Student: How does a minibinder grip a site made largely of loops, where greasy side chains lie among polar groups and acids? That is the problem posed by acyl-protein thioesterase 1.

Here is the target: MCGNIMSAPLPAVVPAARKATAAVIFLHGLGDTGHGWAEAFAGIRSSHIKYICPHAPVRPVTLNMNMAMPTWFDIIGLSPDSQEDEPGIKHAAESIKALIDQEVKNGIPSNRIILGGFSQGGALSLYTALTTQQKLAGVTALSCWLPLRASFQGPISGPNRDISILQCHGDSDPLVPMTFGSLTAEKLKTLVNPANVTFKTYEGMMHSSSQQEMMDVKQFIEKLLPPID

And the starting binder, 76 residues long: MRFKTVEEVLEALIKLFKKHGVDERYAYEFFQILLYGGPHFEERFQKFLSSFFDEDTREIFRKIFKEFLEEIRKLR

In silico complex, binder last:
Amino acid sequence: MCGNIMSAPLPAVVPAARKATAAVIFLHGLGDTGHGWAEAFAGIRSSHIKYICPHAPVRPVTLNMNMAMPTWFDIIGLSPDSQEDEPGIKHAAESIKALIDQEVKNGIPSNRIILGGFSQGGALSLYTALTTQQKLAGVTALSCWLPLRASFQGPISGPNRDISILQCHGDSDPLVPMTFGSLTAEKLKTLVNPANVTFKTYEGMMHSSSQQEMMDVKQFIEKLLPPID
Amino acid sequence: MRFKTVEEVLEALIKLFKKHGVDERYAYEFFQILLYGGPHFEERFQKFLSSFFDEDTREIFRKIFKEFLEEIRKLR
Repeated sequence: MCGNIMSAPLPAVVPAARKATAAVIFLHGLGDTGHGWAEAFAGIRSSHIKYICPHAPVRPVTLNMNMAMPTWFDIIGLSPDSQEDEPGIKHAAESIKALIDQEVKNGIPSNRIILGGFSQGGALSLYTALTTQQKLAGVTALSCWLPLRASFQGPISGPNRDISILQCHGDSDPLVPMTFGSLTAEKLKTLVNPANVTFKTYEGMMHSSSQQEMMDVKQFIEKLLPPID
Repeated sequence: MRFKTVEEVLEALIKLFKKHGVDERYAYEFFQILLYGGPHFEERFQKFLSSFFDEDTREIFRKIFKEFLEEIRKLR
């Protein structure tokens, strides 16, 4: 029996103003939907880029007293040493890989796709990029951590060993401390080309987003996904 | 700063709400705002402050939040 076949809501999409030649797939955090991030990306959009913000299925979340809410995978704790939902993370990653494949079939090659996310969605975007066989243009990872950290023992074997990664983190984040972000950056530098891992911090920012962060994200996207023609 | 479980964050909030004489059920509601975070955090936080409180009560919540952040920053 497969519940996700019935009627997953379509992603929130910010269409390209012209024919799309690149895409950003962006994954929201716990309890949210793709709509809020689609709105944020509309404010920084480029005319040749399509922004796709899918919605996580509603499931009970251990962290939140088993309350049903949108979640990519279960969260038991919020430190790098917390117990993790390995089957859920792997299942969610396969769903994101399928979304990437659909964009490739629609004419946007995977190396013109940036994957990103906030909090839990950022964690999933990092995991997916490090484990997929699809070569991606880059990752933008906001206020998050590297899940299943112990399963990564050295440089990855897939096509993303040289991937550009922009990590962004508030220094006042009470939920995911900035030090978990910096520990994640150090781990990533052992898994991919360290010259391509950038860790930026934002004074006074909490578990949230800011205009400066989104401008930095815009610059990163435009550098990696320039117009072609 | 280190948290071993989400329960430690919620427990810290509950203790602060009790310390300031505020019903601990609001600690759970505020914890939800922290969990959601993201691009709507400030909007949700201001709505939390404004929808149920007079100005004296809002100042108590602001004080609780500042003390919460101070506690978190001490945990290195």

Tutor: It has to cover the greasy patches without stranding polar groups away from water. Every structure and outcome here is a model's prediction, not a laboratory measurement. Each mutant is compared with the template, the best design so far.

Student: What happens with Phe41Tyr + Phe68Met in the binder?

Tutor: The calculation strongly disfavors it. In the template, Phe41 in helix 3 rests against target Met206 and Ser208, and Phe68 in helix 4 against target Pro174. The mutant cannot be placed reliably, so either the added hydroxyl or the lost ring could be responsible.

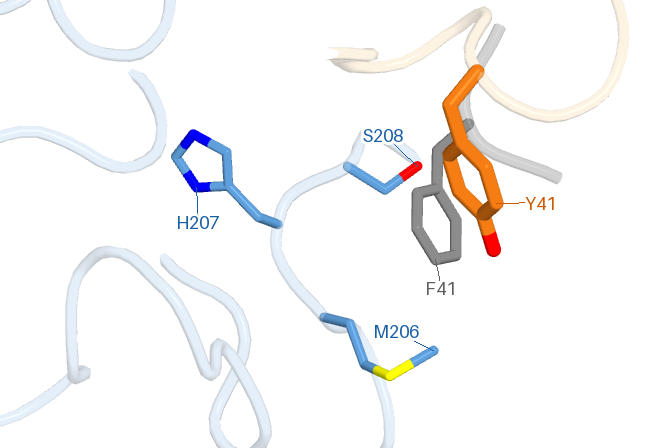
Phe41Tyr beside target Met206, His207 and Ser208, with the old side chain gray, the new one orange and target residues blue. Here and below, any dashes link polar atoms that lie close in one sampled model; a bond that most other predictions lack is treated as absent in the text.

Student: And Lys4Glu + Phe68Leu?

Tutor: That is also strongly disfavored. Loop residue Lys4 only grazes target Ser79, while Phe68 covers target Pro174. With no dependable pose for the mutant, the contacts cannot say whether the charge reversal or the smaller side chain matters.

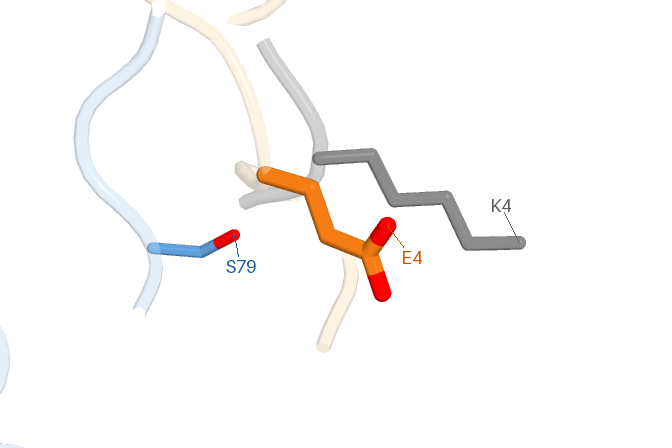
Lys4Glu near target Ser79, with the mutant laid onto the template's pose.

Student: What about Gln32Met alone?

Tutor: It is disfavored. Gln32 in helix 2 hydrogen-bonds to target Asn64, and the mutant's placement is uncertain. Methionine has similar length but no amide, suggesting that the polar end matters.

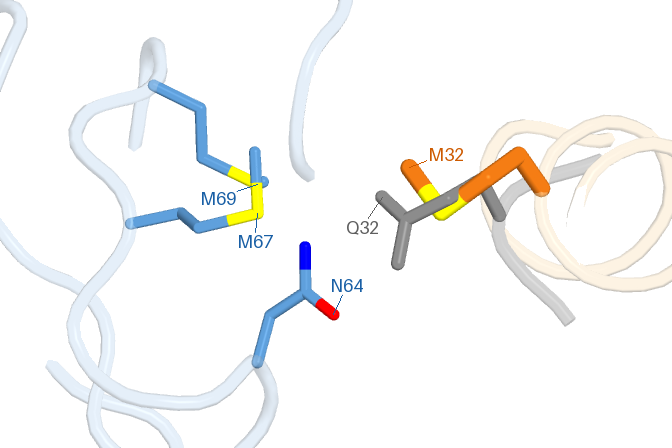
Gln32Met with target Asn64, Met67 and Met69.

Student: How does Tyr36Ile + Glu43Arg fare?

Tutor: The calculation strongly favors it, and it becomes the template. In helix 2, Tyr36 lies against target Gly31 and Met69, whereas isoleucine meets Gly31 and Asp32. In helix 3, Glu43 has no lasting partner, but arginine forms a salt bridge with target Glu39. Binder His40 also gains a hydrogen bond to that glutamate, and binder Phe3 reaches target Pro177. Matching the target's charge plausibly helps, though neither substitution is tested alone.

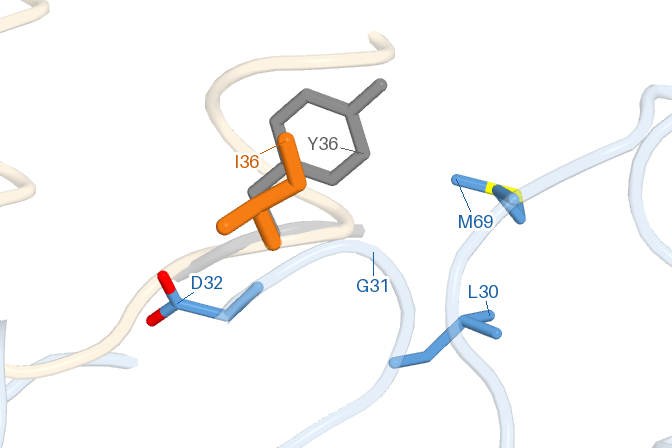
Tyr36Ile with target Leu30, Gly31, Asp32 and Met69.

Student: What does Arg76Asp do at the binder's tail?

Tutor: This one is disfavored. Arginine brushes target Asp171, while aspartate holds no contact, and binder Phe3 leaves target Pro177 and Thr179. Repulsion between the acids may contribute.

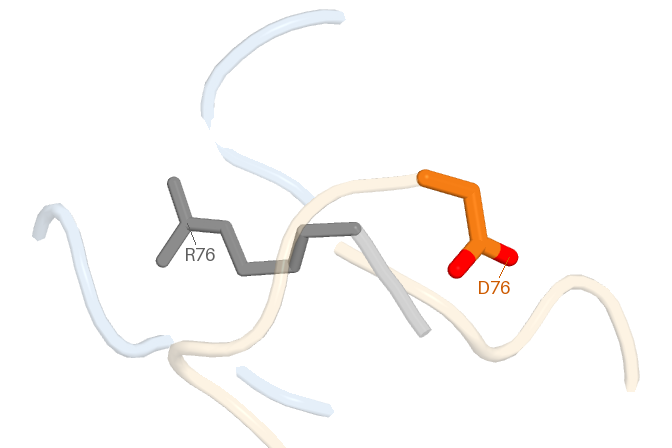
Arg76Asp, with the old binder laid onto the new pose and no target residue close enough to draw.

Student: And Val22Leu + His40Leu?

Tutor: The pair is favored, and both loop substitutions join the template. Position 22 has no persistent target contact either way. Leu40 stays against target Gly36 but gives up histidine's hydrogen bond to target Glu39, so the contacts don't explain the gain.

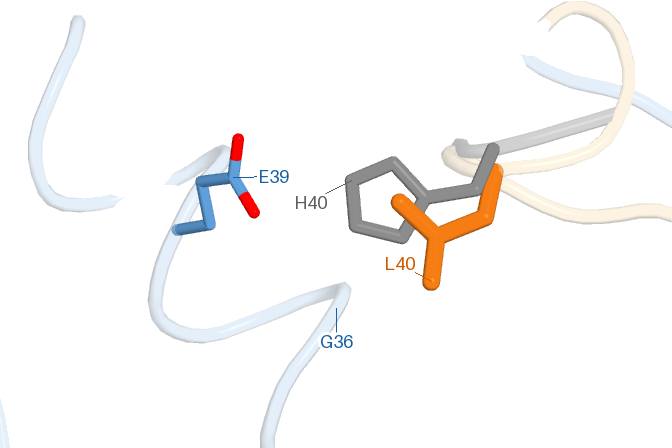
His40Leu with target Gly36 and Glu39.

Student: What comes of Tyr28Val + Ile72Leu?

Tutor: The calculation disfavors it. Valine in helix 2 loses tyrosine's light touch on target Met65. Leucine in helix 4 meets target Pro174 as isoleucine does, but binder Phe41 comes off target Met206. Either substitution might shift the packing.

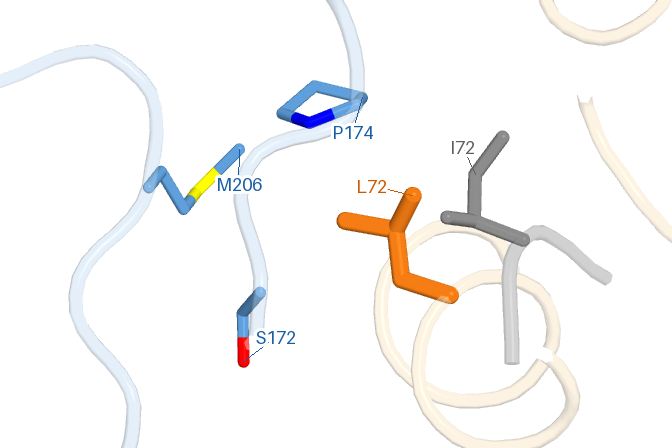
Ile72Leu with target Ser172, Pro174 and Met206.

Student: How about Pro39Met + Phe65Glu?

Tutor: It is heavily disfavored. Loop residue Pro39 sits against target Gly36 and Trp37, and methionine reaches target Trp37, Ala40 and Met214. In helix 4, glutamate loses Phe65's contact with target Met206. The cost could lie in that lost hydrophobic cover, a looser loop, or both.

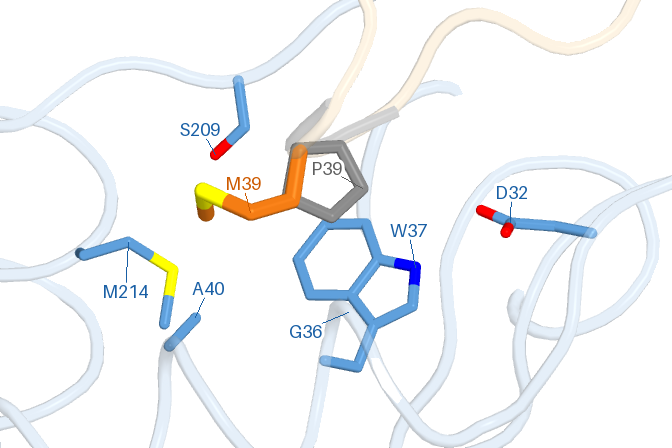
Pro39Met with target residues including Gly36, Trp37, Ala40 and Met214.

Student: And Phe65Leu + Phe68Pro?

Tutor: That mutant is disfavored. Leu65 only skims target Met206, and Pro68 loses the ring's contact with target Pro174. Binder Ile72 leaves that proline as binder Leu69 reaches it, and binder Tyr28 picks up target Asn64 and Met65. Proline may distort helix 4, but its effect isn't isolated.

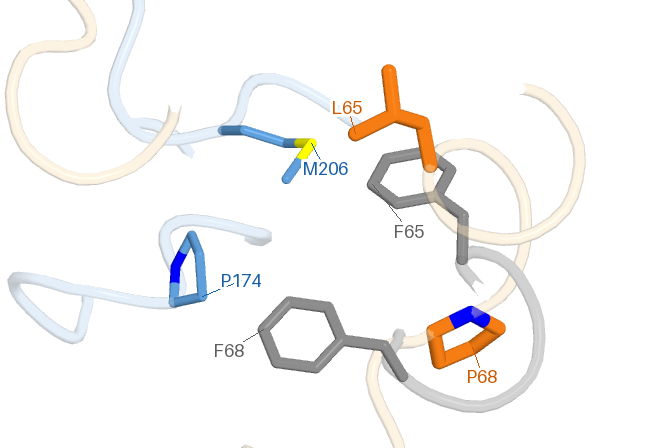
Phe65Leu + Phe68Pro with target Pro174 and Met206.

Student: What does Lys4Asn give?

Tutor: It is favored by the calculation and carried forward. Lys4 has no stable contact in this template, while asparagine lightly touches target Leu63 and Leu78. In helix 1, binder Thr5 gains a hydrogen bond to the backbone of target Leu175 and contact with Pro177, and binder Val9 meets target Pro174. The benefit may be indirect, through better seating of that helix.

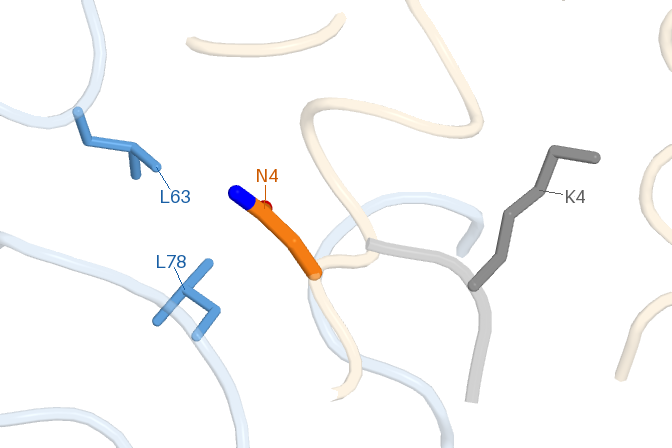
Lys4Asn with target Leu63 and Leu78, the old binder laid onto the new pose.

Student: What about Leu34Ile + Arg76Asp?

Tutor: The calculation disfavors it. Leu34 in helix 2 grazes target Leu175, Met206 and His207, and isoleucine settles against Leu175. Arg76 now hydrogen-bonds to the backbone of target Pro174 and leans on Pro177, and aspartate does neither. Binder Thr5 loses target Leu175 and Pro177, and binder Val9 loses Leu175. New contacts from binder Met1 to target Pro177 and binder Ile72 to target Ser172 apparently don't compensate.

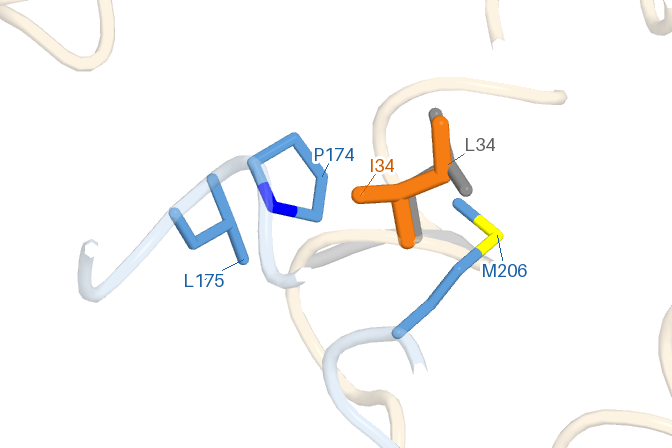
Leu34Ile with target Pro174, Leu175 and Met206.

Student: And Gly38Gln?

Tutor: It is strongly disfavored. The backbone of loop residue Gly38 hydrogen-bonds to the backbone of target His207, and the mutant has no trustworthy pose. Such a close approach probably needs glycine's small size or unusual backbone freedom.

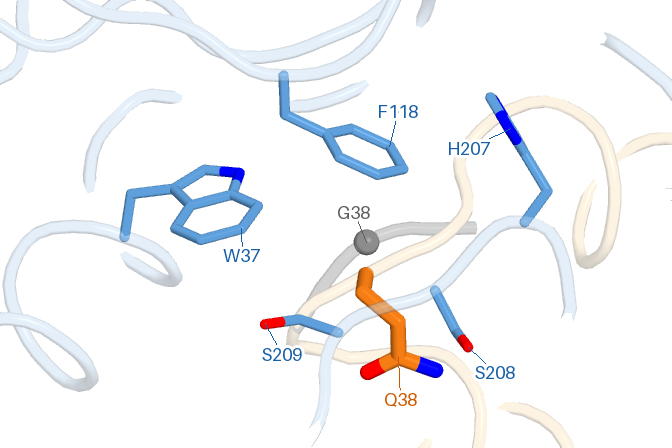
Gly38Gln with target Trp37, Phe118, His207, Ser208 and Ser209.

Student: How does Thr5Asp + Leu34Ile compare?

Tutor: It comes out disfavored. Aspartate loses threonine's hold on target Leu175 and Pro177, and Ile34, like leucine, makes only glancing contacts, here with target Pro174, Leu175 and His207. Binder Leu35 gains target Leu175 as binder Val9 loses it, binder Ile72 gains target Ser172, and binder Arg76 releases target Pro174 and Pro177. Both Leu34Ile mutants shed the same contacts, which casts suspicion on it without proving it responsible.

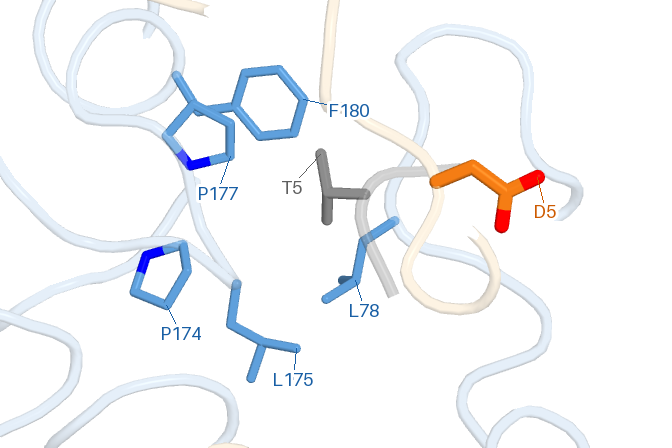
Thr5Asp with target Leu78, Pro174, Leu175, Pro177 and Phe180.

Student: What happens with Leu35Asn + Leu40Met?

Tutor: The calculation disfavors it by a wide margin. Leu35 in helix 2 nestles against target Leu30 and Asn64, whereas asparagine meets target Leu175. Position 40 keeps target Gly36. Binder Val6 loses target Leu78, and binder Gln32 its hydrogen bond to target Asn64. A polar amide in a greasy spot seems the likelier cause, though the substitutions come together.

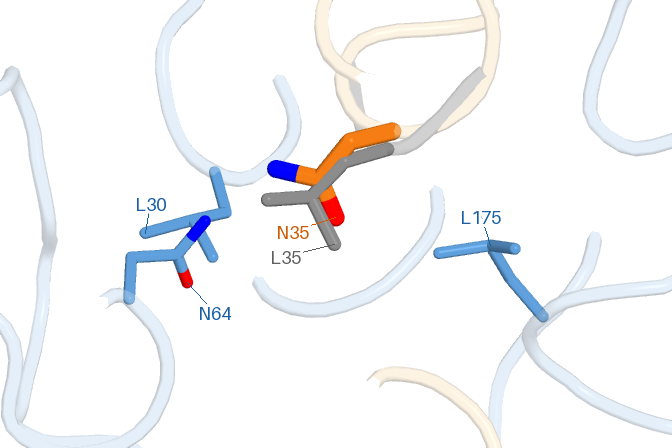
Leu35Asn with target Leu30, Asn64 and Leu175.

Student: And Leu69Met?

Tutor: It comes out about even, so the template stays. Either side chain in helix 4 lies against target Met206. Binder Thr5 loses target Leu175 and Pro177, and binder Val9 loses Leu175, suggesting those contacts are not indispensable.

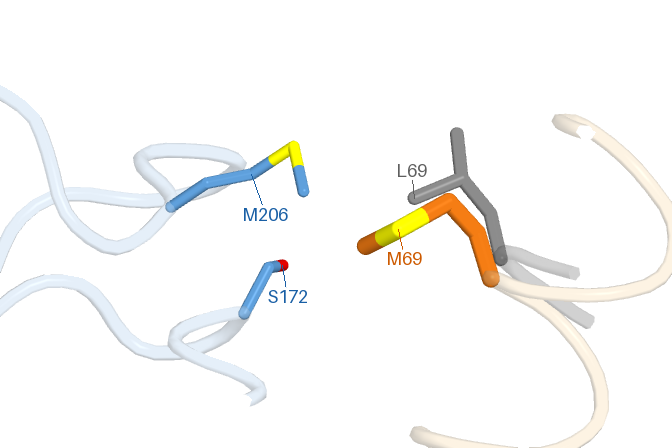
Leu69Met with target Ser172 and Met206.

Student: Which design is best overall?

Tutor: The one carrying Lys4Asn + Val22Leu + Tyr36Ile + His40Leu + Glu43Arg. It is strongly favored over the start, with a confidently predicted interface.

Its sequence is: MRFNTVEEVLEALIKLFKKHGLDERYAYEFFQILLIGGPLFERRFQKFLSSFFDEDTREIFRKIFKEFLEEIRKLR

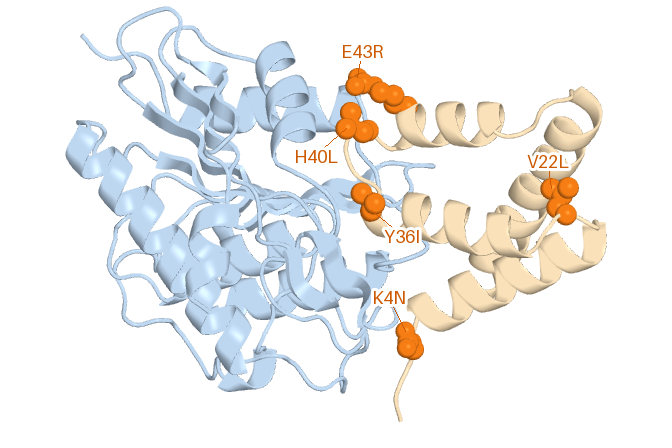
The final complex, with the target pale blue, the binder pale orange and side chains that differ from the start as orange spheres.

Student: So what does this target want from a binder?

Tutor: The predictions favor hydrophobic cover: binder Phe41, Phe65 and leucine or methionine at 69 around target Met206, and binder Val9, Phe68 and Ile72 around target Pro174. Binder Leu35 covers target Leu30, binder Ile36 meets target Gly31, and binder Pro39 and Leu40 rest on target Gly36.

For polar partners, the favored design brings the backbone of Gly38 to target His207, the amide of Gln32 to target Asn64, and Arg43 and Arg44 to target Glu39 and Asp32 respectively. It has asparagine at position 4, with Thr5 and Arg76 reaching the target's backbone at Leu175 and Pro174.

Single substitutions argue against bulk at binder position 38, losing the amide at 32, and an acid at 76. Less certainly, since the evidence comes from pairs, the predictions favor keeping the phenylalanines at 41, 65 and 68 and keeping polar side chains out of positions 35 and 65.